Engineer: The target is an extracellular endo-alpha-(1->5)-L-arabinanase C-terminal domain-containing protein from Gammaproteobacteria, possibly just one domain of it.

Target sequence: MKKALTILLSMLLAGIAHGADLSSASLSGKWTFTHMILDGEKTVPVNLGMEFLPSGEVVNYSRAGKEKNRGNYVIDQGVITYTDKRGPQRWEVKQFDGDTLIVDHKGAEMFFTRP

Starting minibinder: MLEEIKKKLEKGPSEEEIEKLQKKYSPDDPEYDVLSIIAEAIKNNKPGPETAIKILDILLDIL

Predicted starting complex, target first:
């Protein structure tokens, strides 16, 4: 009974984590990294452009709109693994509805919206 | 360059001091945008030095 409940709850939580259809197709396109919340309370405005490509590349832009670098991303079960010259970074998806993306990274909640 | 920014952040600089440090960089440098974001954070929230360094660490992962 307890093992069945644990398995069921884990399956339910995994479903909640993927409530929207997060895929390369639905993530592709331009996003603005608008702000982050640090330590659950400190709002830090960011305003950087990012673009996820169907190829698996991520293009990062300066605030002036100039491409700064490229990384690669892979999506696996509610985690976006972003990889660049500094190595892989796990972005744990908290919310995705096609127009809003919220991830946890290094104890920060990072907020993205479509331009 | 990174060590210079960290040393400045450890001292708890004002928004104006961060903006002066920023003038050492061009808008094409990743440090420019990082310093803009930190200056805005100081203006809005007055984060401690540890929080400012955390902002730096997170942003260097994507710039």
């Amino acid at each position: 009974m307890k093992k069945a409940l644990t398995i069921l709850l884990s399956m339910l939580l995994a479903g909640i984590a993927h409530g929207a259809d997060l895929s390369s197709a639905s993530l592709s396109g331009k996003w603005t990294f608008t702000h982050m919340i640090l330590d659950g309370e400190k709002t830090v405005p960011v305003n950087l452009g990012m673009e996820f490509l169907p190829s698996g590349e991520v293009v990062n832009y300066s605030r002036a709109g100039k491409e700064k670098n490229r990384g690669n991303y892979v999506i696996d079960q509610g985690v976006i693994t972003y990889t660049d010259k500094r190595g892989p970074q796990r972005w744990e998806v908290k919310q995705f509805d096609g127009d809003t993306l919220i991830v946890d990274h290094k104890g920060a909640e990072m907020f993205f919206t479509r331009p | 360059m990174l060590e210079e920014i960290k040393k400045k952040l450890e001292k708890g600089p004002s928004e104006e001091e961060i903006e002066k440090l920023q003038k050492k960089y061009s808008p094409d440098d990743p440090e420019y945008d990082v310093l803009s974001i930190i200056a805005e954070a100081i203006k809005n929230n007055k984060p401690g030095p540890e929080t400012a360094i955390k902002i730096l660490d997170i942003l260097l992962d994507i710039l």

Analyst: Every structure here is computed, so each effect on binding is a prediction, not a measurement.

Engineer: What does P27→D/I37→M/L63→I do to the binder?

Analyst: It scores below the start, which remains the running best. In helix 3, M37 trades target L48 for F33, T43 and V44, while terminal I63 also leaves L48. Loop residue 27 makes little contact either way. The pose shifts and binder E40 loses its salt bridge to target R63, which may contribute.

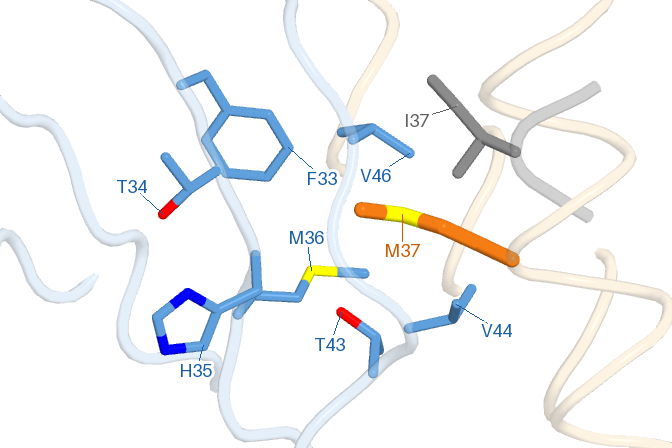
I37→M near target F33, T43, V44 and V46, with the old side chain gray, the new orange and target residues blue. These views use one predicted model apiece and draw its polar contacts as dashes; the text follows the consensus of the predictions, so the two can differ.

Engineer: And D29→Q/D33→L?

Analyst: That mutant is less likely to bind, by the model. Loop residue 29 hardly participates. In helix 3, D33 hydrogen-bonds to the backbone of target R63, which leucine's side chain cannot do. L33 packs against target V46, L48 and R63, but the binder shifts and I37 loses V46 and L48.

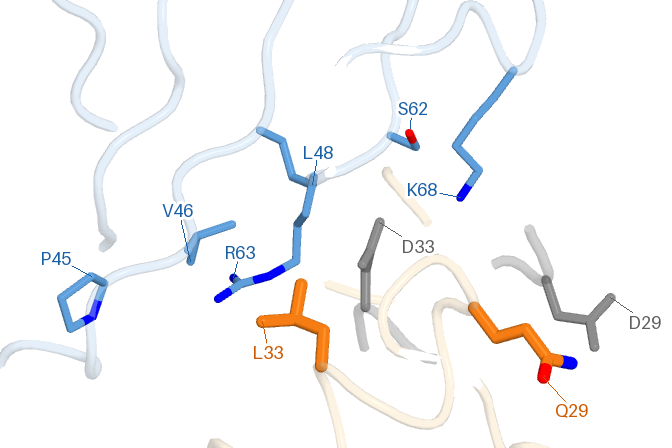
D33→L and D29→Q with target V46, L48, R63 and K68.

Engineer: How about I55→Q/D57→E/L63→E?

Analyst: It scores below the start. In helix 4, Q55 puts a polar group against target M36 and L38, and E57 gives up the salt bridge to target K106. E63 gains one with target K68, apparently without compensating.

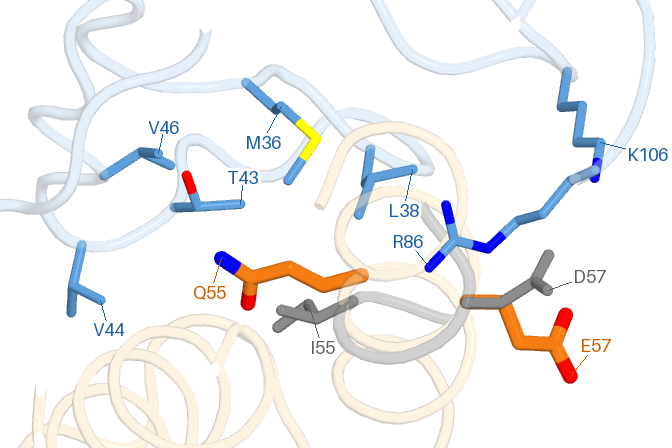
I55→Q and D57→E with target M36, L38, V44 and K106.

Engineer: What happens with I37→Q/E40→T in helix 3?

Analyst: Binding is far less likely, by the model, and no reliable pose emerges. The mutations remove a hydrophobic side chain from target V46 and L48 and an acid from R63. Either loss could matter.

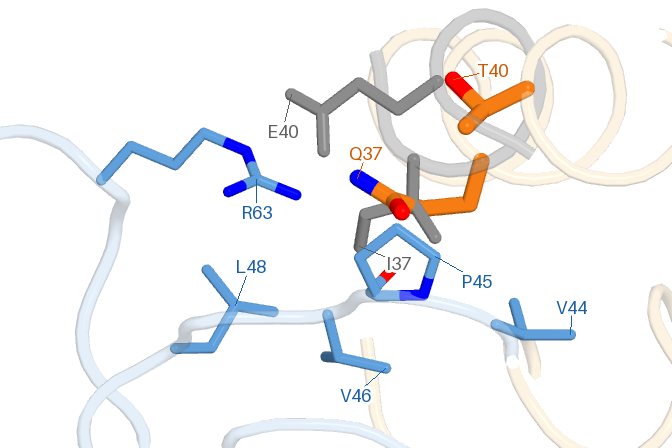
I37→Q and E40→T with target V46, L48 and R63.

Engineer: And T51→Q/L59→V/L60→E in helix 4?

Analyst: This scores above the start and becomes the running best. Where threonine only grazes the target, Q51 reaches far enough to hydrogen-bond with D39 and rest against K42. E60 replaces a backbone hydrogen bond to target R86 with a salt bridge. V59 mostly withdraws from target M36. The new polar contacts plausibly help, though their shares are unknown.

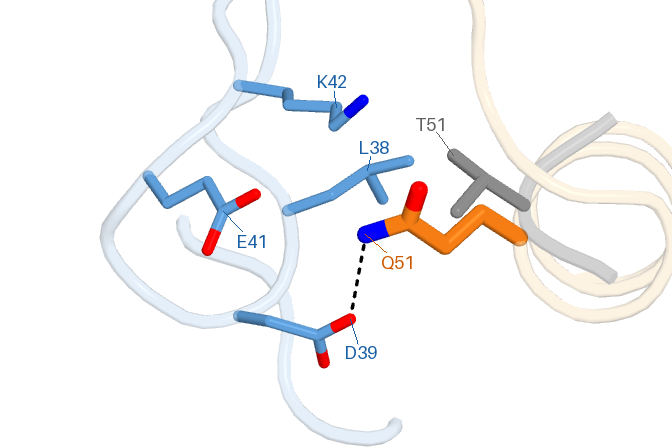
T51→Q with target L38, D39 and K42.

Engineer: From there, D33→E/I58→L/D61→E?

Analyst: It falls far below the running best, with no dependable pose. In helix 4, I58 lies against target M36, K106 and M110, while D61 bridges R86 and K106 and hydrogen-bonds to H105. All three mutations preserve chemical character, so reach and shape seem important.

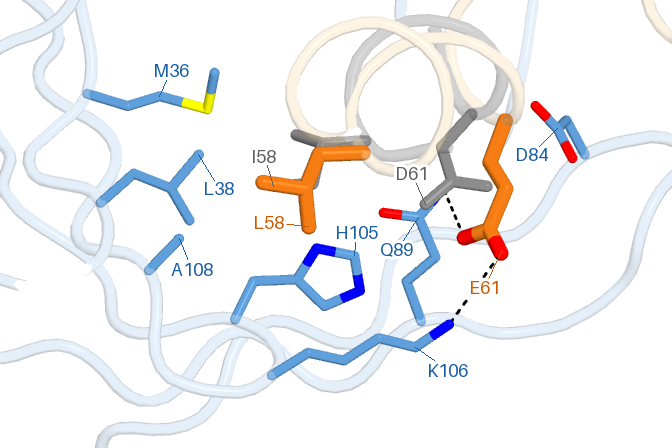
D61→E and I58→L with target M36, D84, H105 and K106.

Engineer: What about I55→F/I62→V?

Analyst: The model makes it much less likely to bind. Near the end of helix 4, I62 nestles among target F33, L48, M50, Y82 and W91. The smaller valine keeps only F33 and W91, probably underfilling that pocket. Bulkier F55 also loses target M36.

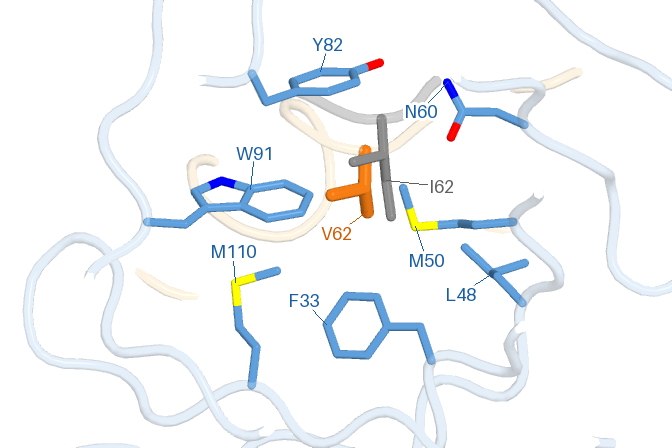
I62→V with target F33, L48, M50, Y82 and W91.

Engineer: And D33→G/E60→D?

Analyst: It scores far below the running best, and its placement is uncertain. Glycine removes the side chain that meets target L48 and R63 and may loosen helix 3. Aspartate shortens the reach toward target R86.

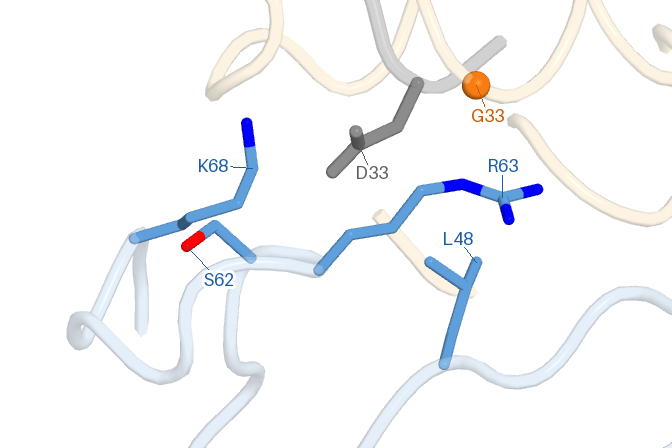
D33→G with target L48, S62, R63 and K68.

Engineer: How does P30→A/D33→F/E40→D fare?

Analyst: Far below the running best, without a trustworthy pose. P30, in helix 3, only brushes target K68. The likelier causes are a ring replacing D33's hydrogen-bonding group and a shorter acid at 40, both facing target R63.

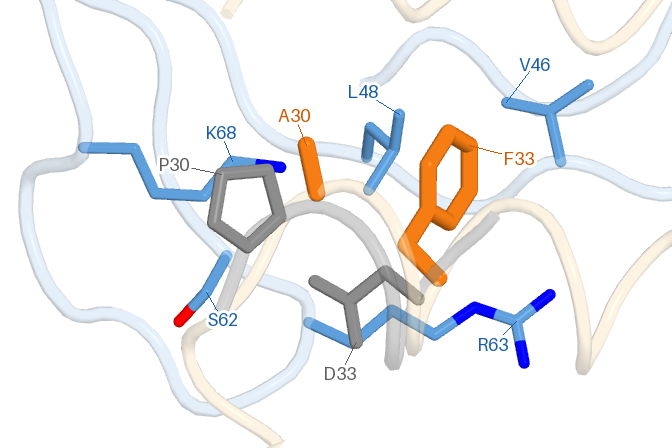
D33→F and P30→A, overlaid on the earlier pose, with target L48, R63 and K68.

Engineer: What of D28→Q/D33→Y/L63→D?

Analyst: Binding is much less likely, by the model, and the pose is unresolved. Loop residue D28 gives up the charge that pairs with target K66, and tyrosine may crowd D33's site. Residue 63 holds target N69 through its backbone, so aspartate's effect is unclear.

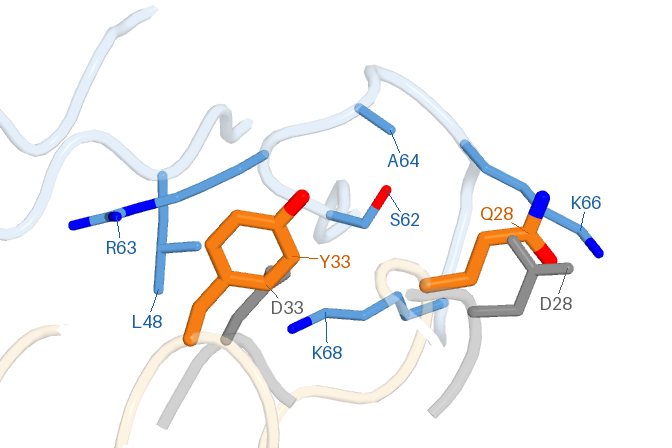
D33→Y and D28→Q, overlaid on the earlier pose, with target R63, K66 and K68.

Engineer: And D28→N/Q51→K/E60→L?

Analyst: The mutant scores below the running best. N28 and L60 make backbone hydrogen bonds but lose the salt bridges to target K66 and R86. K51 exchanges target D39 and K42 for L38 and E41. Removing acids from this lysine- and arginine-rich surface is a plausible cost.

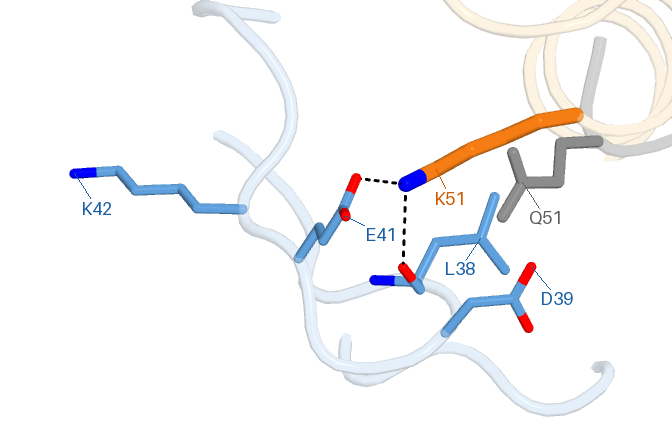
Q51→K with target L38, D39, E41 and K42.

Engineer: What does P47→V/Q51→E/L63→Q do?

Analyst: It is more likely to bind, by the model, and is carried forward as the running best. E51 swaps the hydrogen bond to target D39 for a salt bridge with K42 and packs against L38. Q63 adds a hydrogen bond to target K68, while loop residue V47 stays peripheral. Both polar additions suit lysines, though neither is isolated.

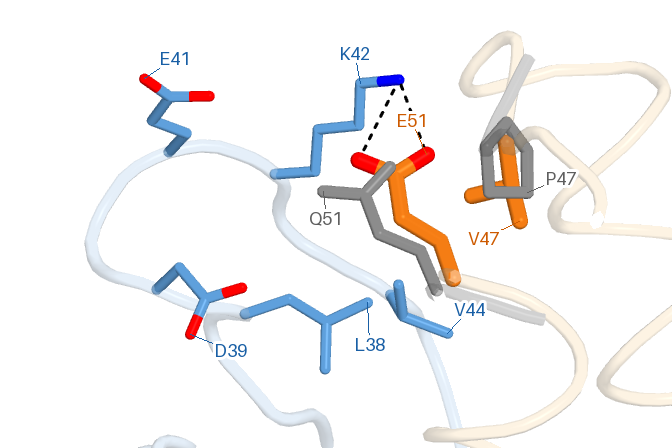
Q51→E and P47→V with target L38, D39, K42 and V44.

Engineer: Then S36→E/N45→V in helix 3?

Analyst: It scores above the running best and replaces it. Serine scarcely reaches target R63, whereas E36 forms a salt bridge there alongside binder E40. V45 trades a hydrogen bond to the backbone of target T43 for packing against K42. Either could supply the gain.

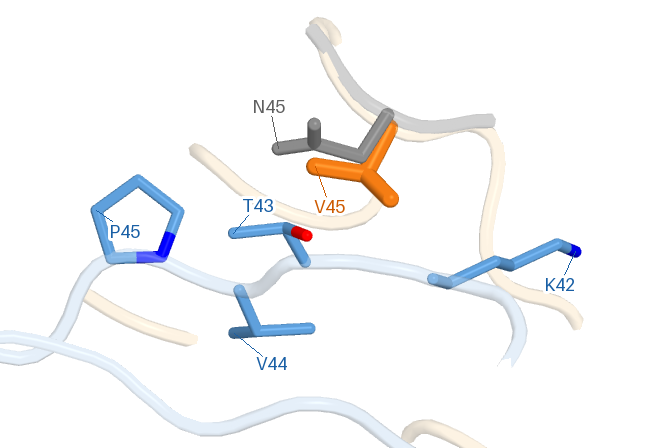
N45→V with target K42, T43, V44 and P45.

Engineer: And E51→Q/K54→N?

Analyst: It scores about level, so the running best stays. In helix 4, N54 loses lysine's salt bridge to target D39. Q51 loses its own to target K42 but hydrogen-bonds to both residues, perhaps compensating.

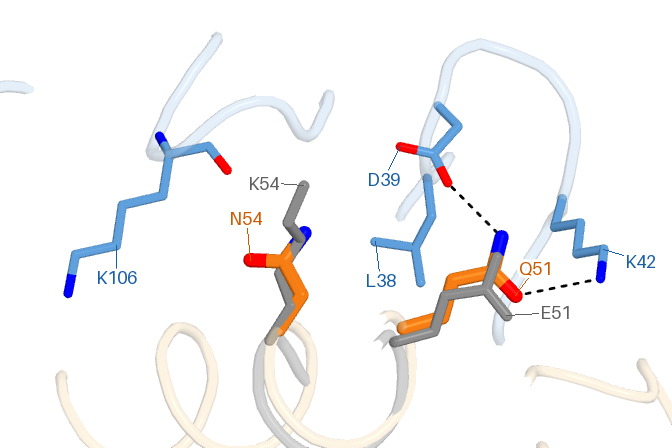
E51→Q and K54→N with target L38, D39 and K42.

Engineer: What about E31→R/E51→Q/K54→N?

Analyst: That lands far below the running best. The pose shifts: Q51 leaves the target, N54 moves to target L48, and binder D57 loses R86. Only E31→R, in helix 3, distinguishes this from the previous mutant, yet neither side chain there makes steady contact. Contacts don't explain the effect, though added positive charge near a basic surface might.

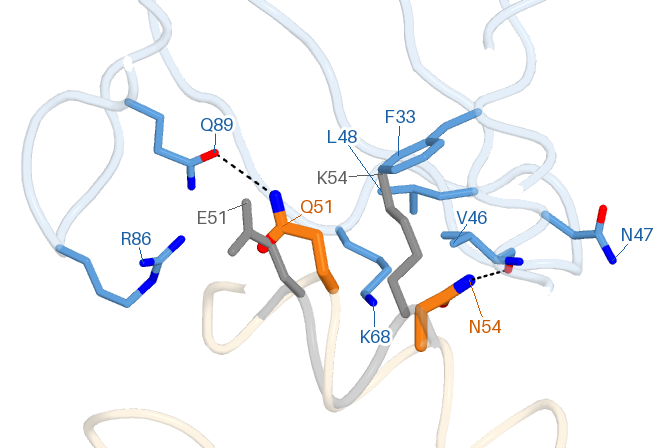
E51→Q and K54→N, with the old binder overlaid on the new pose, near target V46, L48 and K68.

Engineer: How about E40→W/E51→R/Q63→Y?

Analyst: By the model, it is far less likely to bind. W40 rests on target P45 instead of pairing with R63. R51 bridges to target D39 but puts positive charge beside K42. Y63 packs against target L48 and K68 while losing the hydrogen bond to K68. The added bulk apparently cannot replace those polar contacts.

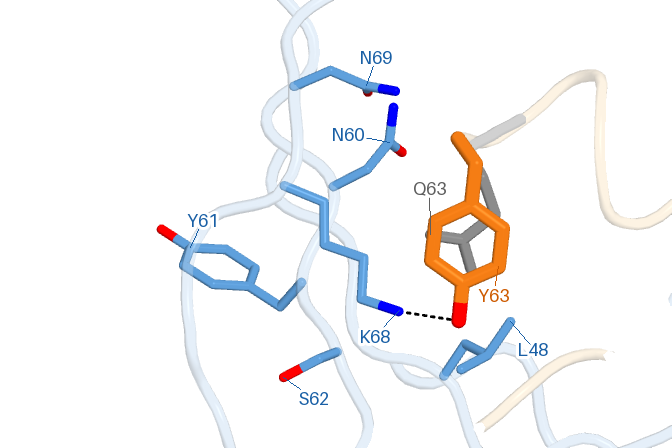
Q63→Y with target L48, K68 and N69.

Engineer: And L2→A/V34→I/Q63→L?

Analyst: It scores roughly even, and the running best is kept. Residues 2 and 34 have no steady target contact. L63 exchanges target K68 for packing on L48 and keeps the backbone bond to N69, suggesting some tolerance at this end.

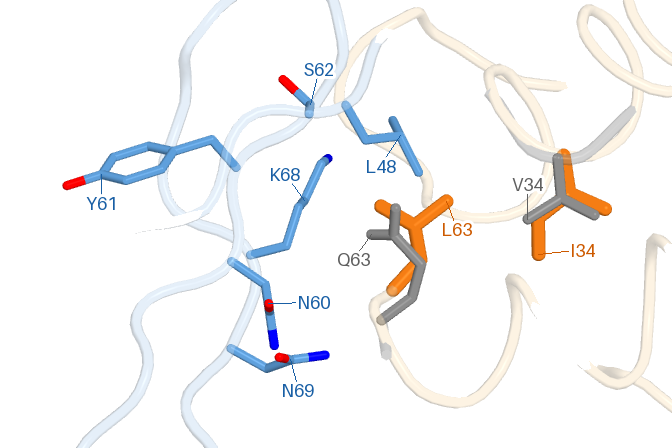
Q63→L and V34→I with target L48, N60, K68 and N69.

Engineer: Which design is best overall?

Analyst: The one carrying S36→E/N45→V/P47→V/T51→E/L59→V/L60→E/L63→Q. It scores far above the start, with a confidently modelled interface.

Final sequence: MLEEIKKKLEKGPSEEEIEKLQKKYSPDDPEYDVLEIIAEAIKNVKVGPEEAIKILDIVEDIQ

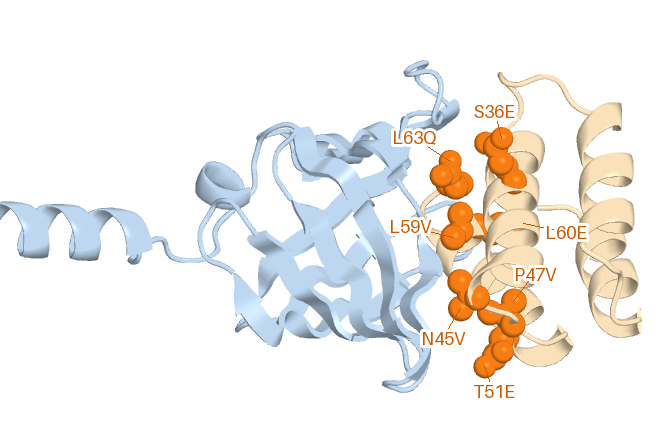
The final complex, with the target pale blue, the binder pale orange and side chains differing from the start as orange spheres.

Engineer: What does this target want from a binder?

Analyst: The predictions favor closely fitting hydrophobic side chains bordered by acids. Binder I62 fills the pocket at target F33, M50, Y82 and W91. I55 and I58 cover target M36 and its neighbors, and I37 covers V46 and L48.

Around them, binder E36 and E40 pair with target R63, D28 with K66, and D57, E60 and D61 with the R86 and K106 region. Aspartate is favored at 33, beside target R63 and K68: every mutant replacing it scores lower, though each has other mutations too. Near target D39 and K42, E51 with K54 and Q51 with N54 do about equally well. Position 63 accepts glutamine or leucine.

The predictions argue against shrinking I62, making 37 or 55 polar, placing basic residues at 31 or 51, and trading salt bridges for bulk. Most of these lessons come from combined mutations, so they are firmer as patterns than as rules for single positions.